The target is the START domain-containing coenzyme Q-binding protein COQ10: MSEEIVVKQSMPMRARPEVLYRLALEPRRRAGWDSNLVSAAYAGEPQRLAQNALVDFKFVRRLLGLKFQARYGQLIPSQRGGWEAVRPFGPLEKFSQQWNFKPMPGGTEVTLTVKGTVRYKWIRTQIERVLQNMAVTALMDLQRQVDAPTAQLVEDMGREMAEKQKAEQKAAKNAAKASKRKK

The starting design is a 63-residue minibinder: SLEELEAQLAQAYKEGWEVMERVADDNERDPEAKGFSPEAYATSDSLQVRHFKLQAQYDAAAQ

Predicted structure:
Amino acid sequence: MSEEIVVKQSMPMRARPEVLYRLALEPRRRAGWDSNLVSAAYAGEPQRLAQNALVDFKFVRRLLGLKFQARYGQLIPSQRGGWEAVRPFGPLEKFSQQWNFKPMPGGTEVTLTVKGTVRYKWIRTQIERVLQNMAVTALMDLQRQVDAPTAQLVEDMGREMAEKQKAEQKAAKNAAKASKRKK
Amino acid sequence: SLEELEAQLAQAYKEGWEVMERVADDNERDPEAKGFSPEAYATSDSLQVRHFKLQAQYDAAAQ
């Protein structure tokens, strides 16, 4: 059985579900905010967001600069939608993305699920890290698009926690050194 | 020896990463590039076979 990678990330956002839905699923809007993408464009008819619509995507270099065509699946306006690659490409045998928008007090809980199956077992761990980064980046970029002040706060808190953890590791290392030296 | 097989597995992973970096560079440099070249697929397929062989040898030696 192929090993399927599943990455699921959620983030609350202070925006209405219908706004987030259009930003995330309309290819004409998506490349403007999603830093994972170089481009997203309809590949034929229909030239609108609809089930079975075809869209060509091109990733940035961090994602190997790969191009692929996706077919949109079921679309429930303001609630959920997604797509899957129509054929294998690069190191991926299967690749899909699903967005879910759940109303909550003060906004919307946005969930992005990214799934993939690798062609090569030896690259699985690296591809999983890449897909994880892609999902987090997309959610942070979407939050920045709809609520820049909150996105900045989340980024600042993450940086502070990483610096604090690094400082705690250094302090523990220095304390261990000082303890050895006293004999 | 297990140490020799571990080194060969590490080298195979390194070569795979180098293929991915070349793919990324090629796709960034050329907007018309479509992703994996035939050479990138061939090298990646060869690495798959090599990884399977080395892993099997490693597992047998570790018994």

The site consists largely of target loops, which carry Arg61, Leu64 to Leu66, Phe89 to Pro91, Arg119 and Tyr120. The target also contributes helical Lys121, Trp122, Ile123 and Gln126, and strand residues Lys58 and Lys67. The binder meets this surface with two helices and their connecting loop. All structures and substitution effects described here come from computational prediction rather than measurement.

## Mutant 1: position 51

The binder gets leucine in place of His51, a second-helix residue resting against the target's Trp122. Predicted affinity is lower, and no reliable pose emerges. Leucine may fit the indole less well than a flat ring does.

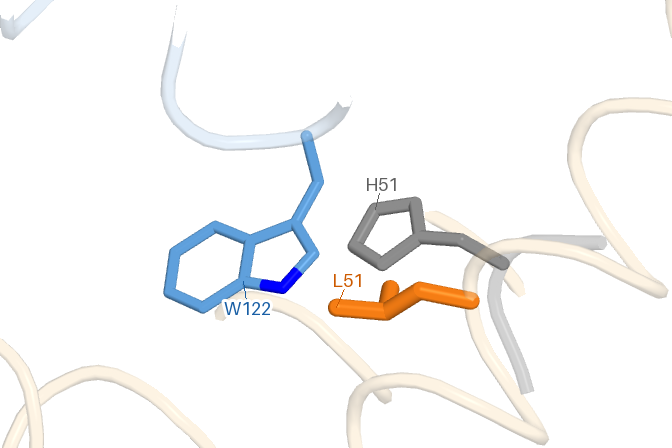
Leucine (orange) in place of His51 (gray), overlaid on the earlier pose, with target Trp122 (blue). Throughout, dashed lines are the polar contacts of just the one model drawn; a bond that most other predictions lack is treated as absent in the text.

## Mutant 2: position 36

Tyrosine in place of Phe36 alters a loop residue lying against the target's Gly90 and Pro91. This is expected to hurt. The binder's placement becomes uncertain, perhaps because the patch poorly accommodates a polar hydroxyl.

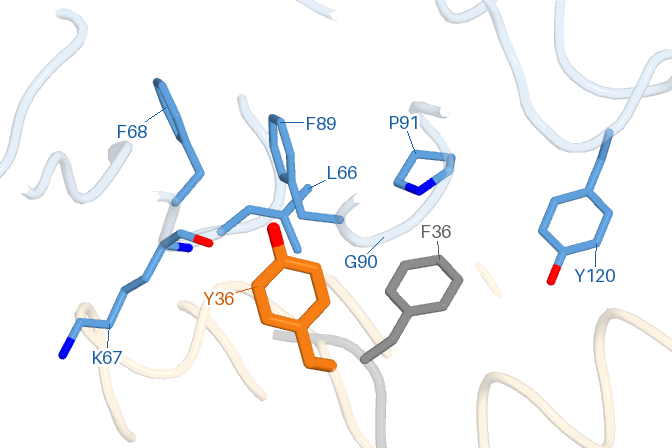
Tyrosine in place of Phe36, overlaid on the earlier pose near target Phe89, Gly90 and Pro91.

## Mutant 3: position 48

The second helix takes glutamate in place of Gln48, which contacts the target's Tyr120 and Trp122 and hydrogen-bonds to its Lys121 backbone. Predicted affinity is higher, making this the best design so far. Glutamate keeps the same contacts, so the gain may come from negative charge near the target's Arg119 and Lys121.

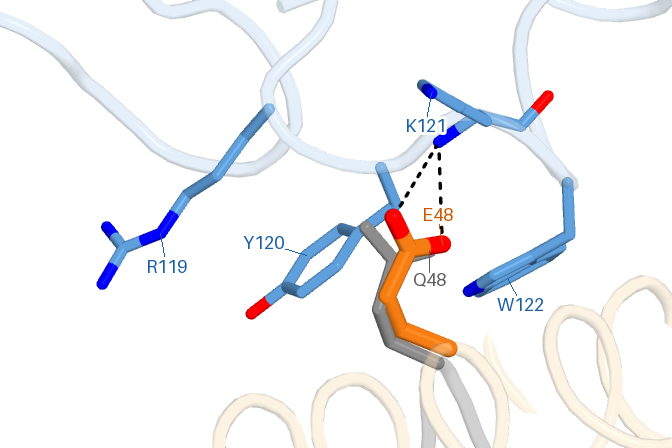
Glutamate in place of Gln48, with target Arg119 through Trp122.

## Mutant 4: position 36

Glutamine in place of Phe36 removes the ring that meets the target's Gly90 and Pro91. Predicted affinity is far lower, with no dependable pose. Together with the tyrosine result, this suggests a preference for a nonpolar side chain.

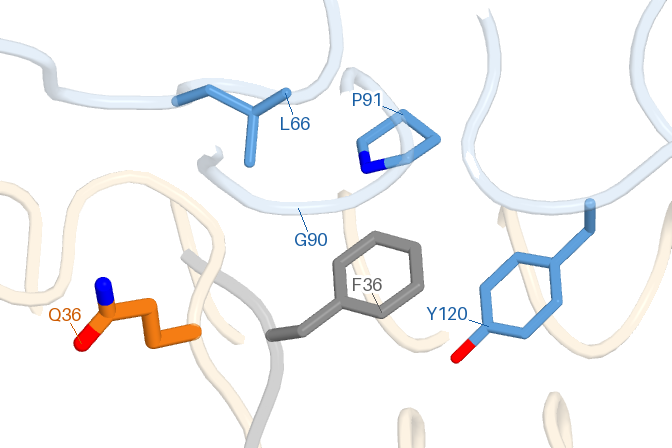
Glutamine in place of Phe36, overlaid on the earlier pose near target Gly90 and Pro91.

## Mutant 5: positions 28 and 48

This mutant has tryptophan in place of both Glu28, a first-helix salt-bridge partner of the target's Arg61, and Glu48, which sits along target Tyr120 to Trp122. The pair is expected to hurt badly, and the complex cannot be modelled reliably. Lost charge or added bulk at either position could be responsible.

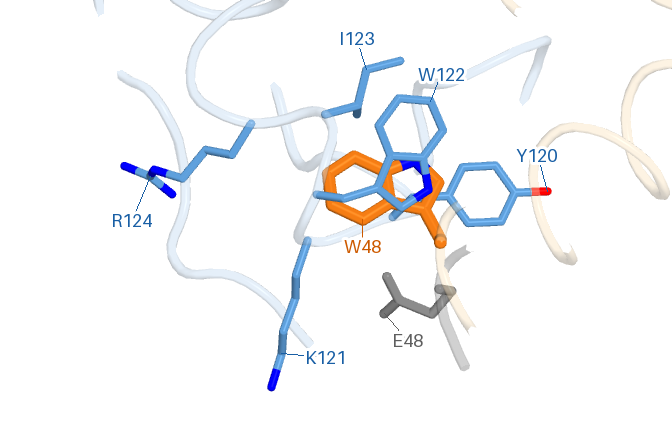
Tryptophan in place of Glu48, overlaid on the earlier pose near target Tyr120, Lys121 and Trp122.

## Mutant 6: positions 13 and 16

The first helix receives leucine in place of Tyr13 and tyrosine in place of Gly16. Both old residues graze the target's Trp122, and Tyr13 also brushes its Gln126. Predicted affinity is much lower, and the pose is uncertain. Crowding at 16 is plausible, but cannot be separated from losing the ring at 13.

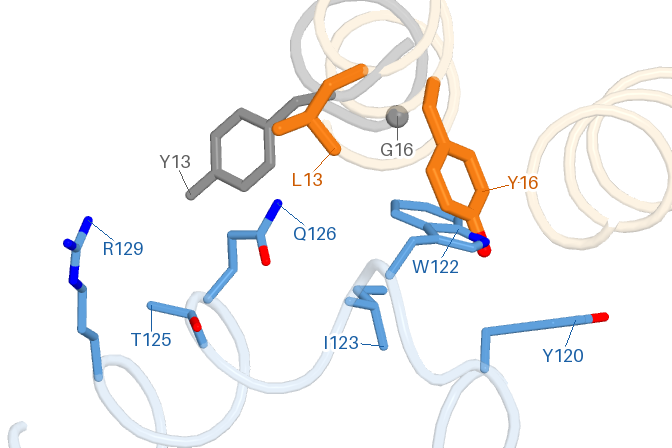
Leucine in place of Tyr13 and tyrosine in place of Gly16, overlaid on the earlier pose near target Trp122 and Gln126.

## Mutant 7: positions 21 and 47

Tryptophan goes in place of both Glu21, which pairs with the target's Arg61, and Leu47, which leans on its Trp122. These substitutions, one in each helix, are expected to hurt greatly. No trustworthy pose results, possibly reflecting a lost salt bridge, an oversized ring, or both.

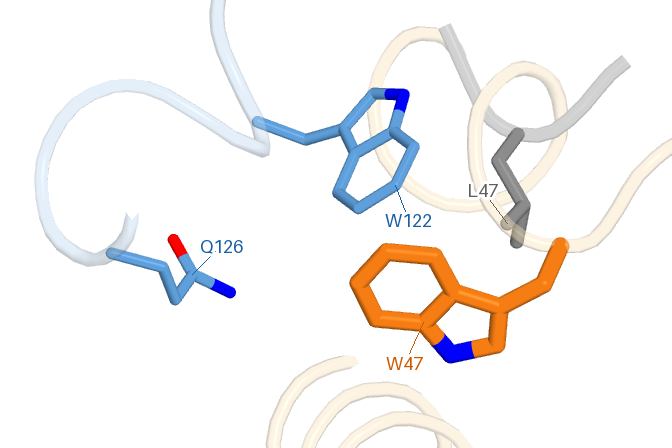
Tryptophan in place of Leu47, overlaid on the earlier pose near target Trp122 and Gln126.

## Mutant 8: positions 25 and 35

Leucine in place of Asp25 accompanies methionine in place of Gly35. The first-helix aspartate forms a salt bridge with the target's Arg61, while the loop glycine skims its Leu66. Predicted affinity is far lower, and placement is unreliable. The cost may lie in the missing charge or in reduced loop flexibility.

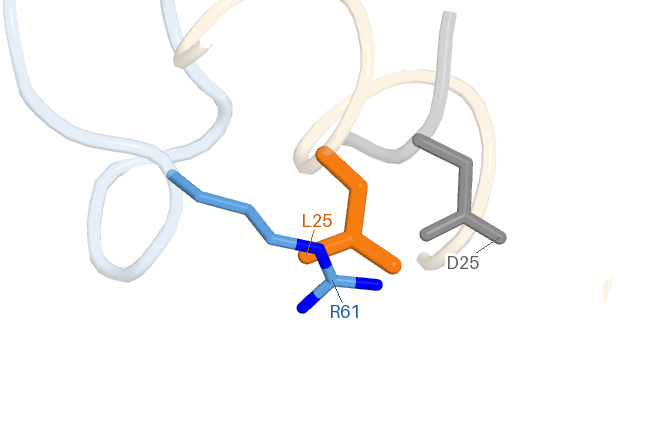
Leucine in place of Asp25, overlaid on the earlier pose near target Arg61.

## Mutant 9: position 34

The loop takes arginine in place of Lys34, which only just reaches the target's Lys67. The substitution is expected to help, and it joins Glu48 in the best design so far. Arginine's contact is equally marginal, so the contacts do not explain the gain.

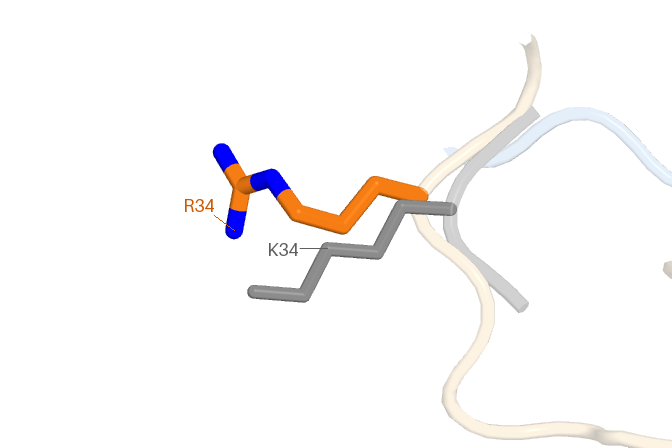
Arginine in place of Lys34, with no target residue close enough to draw.

## Mutant 10: positions 21 and 45

Tyrosine in place of Glu21 is combined with phenylalanine in place of Asp45. Glu21 pairs with the target's Arg61, while second-helix Asp45 pairs with target Arg119 and both touches and hydrogen-bonds to target Tyr120. Predicted affinity is much lower, without a reliable pose. The rings probably cannot replace the acids' polar interactions, though neither substitution is tested alone.

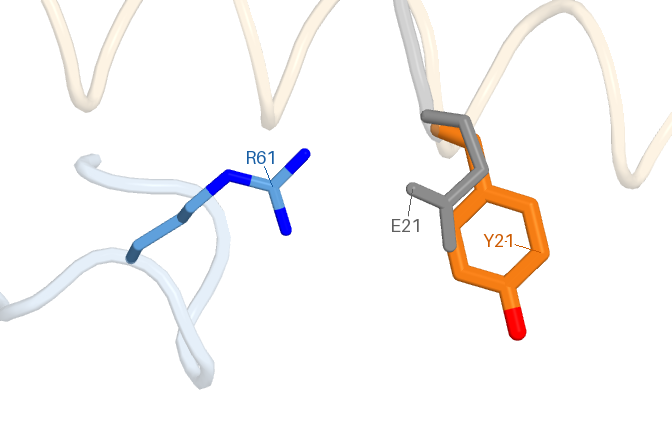
Tyrosine in place of Glu21, overlaid on the earlier pose near target Arg61.

## Mutant 11: position 34

Glycine in place of Arg34 removes a side chain from a loop position that grazes the target's Lys67. Predicted affinity is higher, and Gly34 is carried forward. Its backbone now hydrogen-bonds to that of target Lys67, while the binder's Pro31 and Ala33 backbones bond to target Lys58. Glycine's conformational freedom likely lets the loop settle against these strand residues.

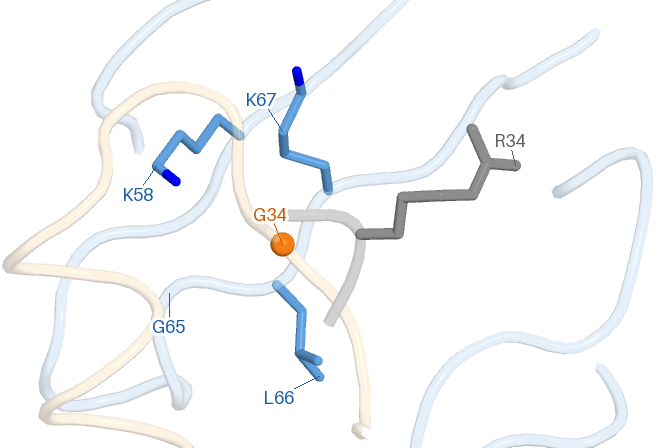
Glycine in place of Arg34, with target Lys58, Gly65, Leu66 and Lys67.

## Mutant 12: position 16

Leucine in place of Gly16 adds a side chain where the first helix lightly meets the target's Trp122. It is expected to hurt severely, and leaves the pose in doubt. As with the mutant carrying tyrosine here, there may be too little room.

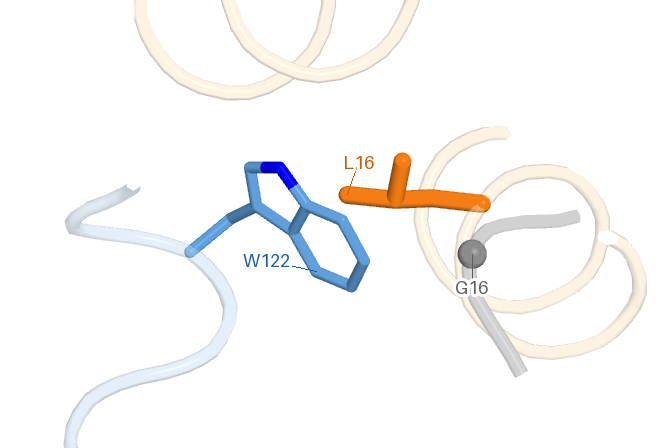
Leucine in place of Gly16, overlaid on the earlier pose near target Trp122.

## Mutant 13: position 24

The first helix has leucine in place of Ala24, which nestles against the target's Arg61 and Leu64. Predicted affinity is far lower. No dependable complex emerges, suggesting that a space suited to a methyl group cannot hold leucine.

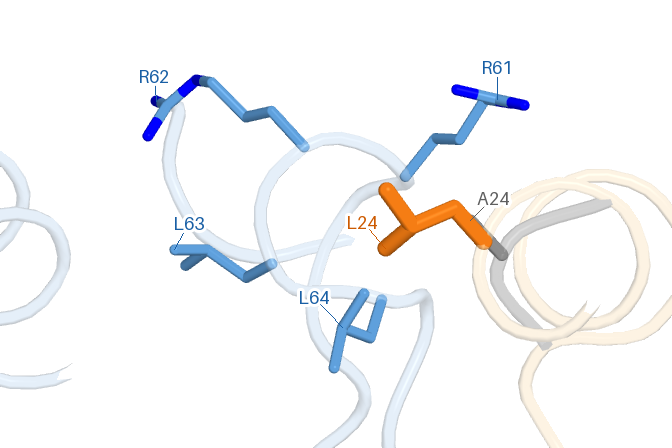
Leucine in place of Ala24, overlaid on the earlier pose near target Arg61 through Leu64.

## Mutant 14: position 51

Methionine in place of His51 exchanges the ring beside the target's Trp122 for a flexible chain. This is expected to hurt greatly, and the binder cannot be placed reliably. Both aliphatic replacements fare worse than histidine, so its shape or polarity probably matters.

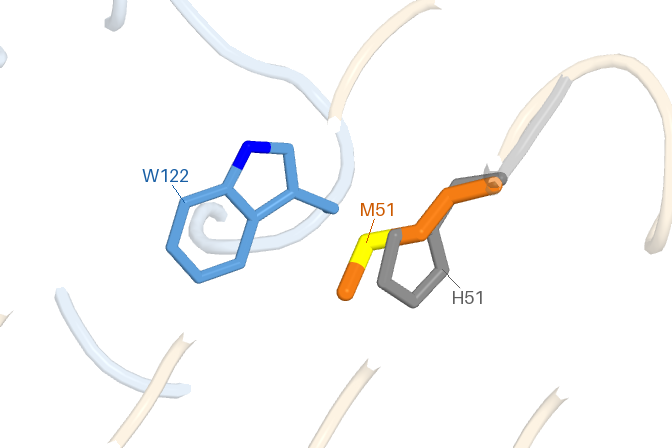
Methionine in place of His51, overlaid on the earlier pose near target Trp122.

## Mutant 15: position 23

Leucine in place of Val23 enlarges a first-helix residue that brushes the target's Leu64. Predicted affinity is lower, so valine stays. Leucine's contact remains faint, while the binder's Tyr13 gains a hydrogen bond to target Gln126 and binder Glu32 a salt bridge to target Lys67. These contacts do not account for the decline.

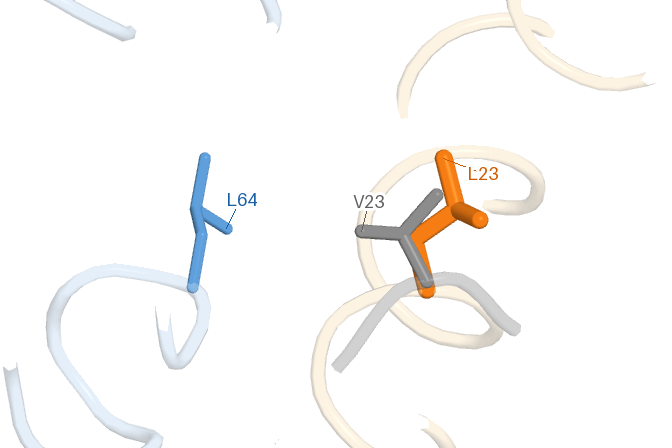
Leucine in place of Val23, with target Leu64.

## Mutant 16: positions 35 and 48

Tyrosine in place of Gly35 comes with methionine in place of Glu48. Gly35 skims the target's Leu66, and Glu48 lies along target Tyr120 to Trp122, hydrogen-bonding to the Lys121 and Trp122 backbones. Predicted affinity is much lower, with an uncertain pose. Methionine's side chain cannot reproduce those bonds, and tyrosine may constrain the loop; either could contribute.

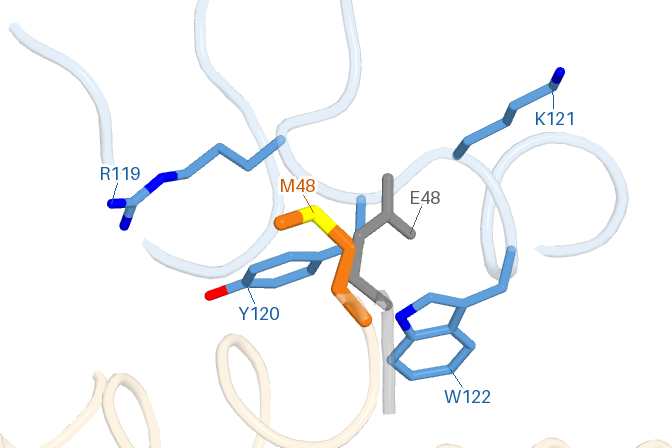
Methionine in place of Glu48, with target Arg119 through Trp122.

## Mutant 17: positions 12 and 17

The first helix takes valine in place of Ala12, which lacks a steady target contact, and aspartate in place of Trp17, which rests on the target's Gln126. Together they are expected to help, and both are kept. Val12 only grazes target Trp122, as Asp17 does target Gln126. Elsewhere, the binder's Met20 and Ser44 gain contact with target Gln126 and Trp122 respectively, and binder Glu32 forms a salt bridge with target Lys67. The helices may seat more closely, but neither substitution can be credited alone.

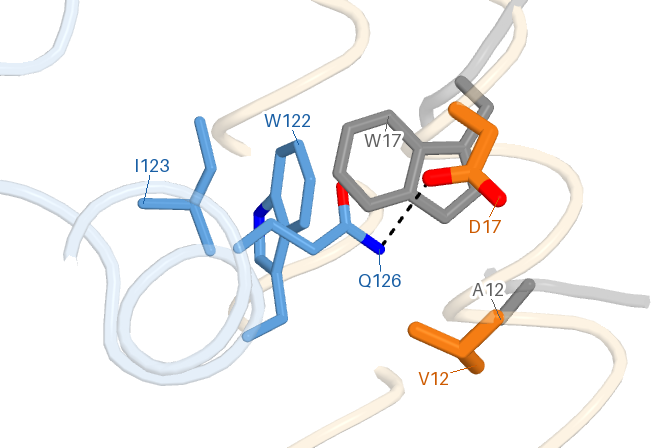
Aspartate in place of Trp17 and valine in place of Ala12, with target Trp122, Ile123 and Gln126.

## The resulting design

Mutant 17 ranks best overall, carrying Val12, Asp17, Gly34 and Glu48, with predicted affinity far higher than the start and a confidently modelled interface: SLEELEAQLAQVYKEGDEVMERVADDNERDPEAGGFSPEAYATSDSLEVRHFKLQAQYDAAAQ

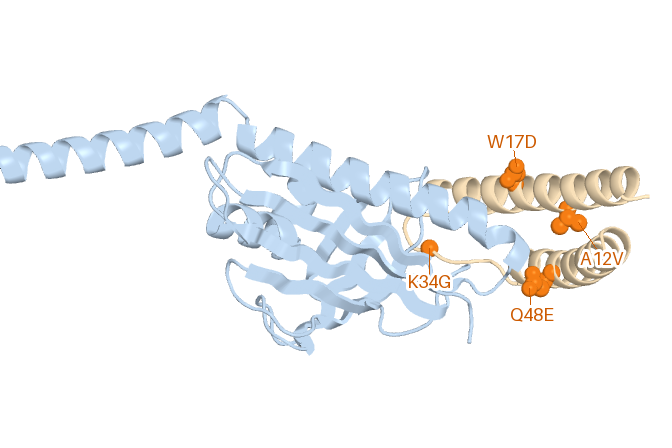
The final complex, with the target pale blue, the binder pale orange and side chains that differ from the start as orange spheres.

## What this target wants

On the binder's first helix, the predictions favor acidic residues at 21, 25 and 28 around the target's Arg61, although these are replaced only in paired substitutions. They also favor small residues at 16 and 24, and valine over leucine at 23. Binder Met20 and Asn27, never varied, contact the target's Leu64.

In the binder's loop, the predictions favor nonpolar Phe36 against target Gly90 and Pro91, and glycine at 34 for backbone bonding to target Lys67. Keeping binder Gly35 looks prudent, on evidence from paired substitutions alone.

On the second helix, they favor glutamate at 48 for the target's Lys121 backbone and histidine at 51 beside its Trp122. The binder's Tyr13, Ser44 and Leu47 also surround that indole, while its Tyr41 and Asp45 hydrogen-bond to target Gly90 and Tyr120 respectively. The predictions argue against trading interface acids for hydrophobic residues, enlarging positions 16 or 24, adding polarity at 36, or putting an aliphatic chain at 51.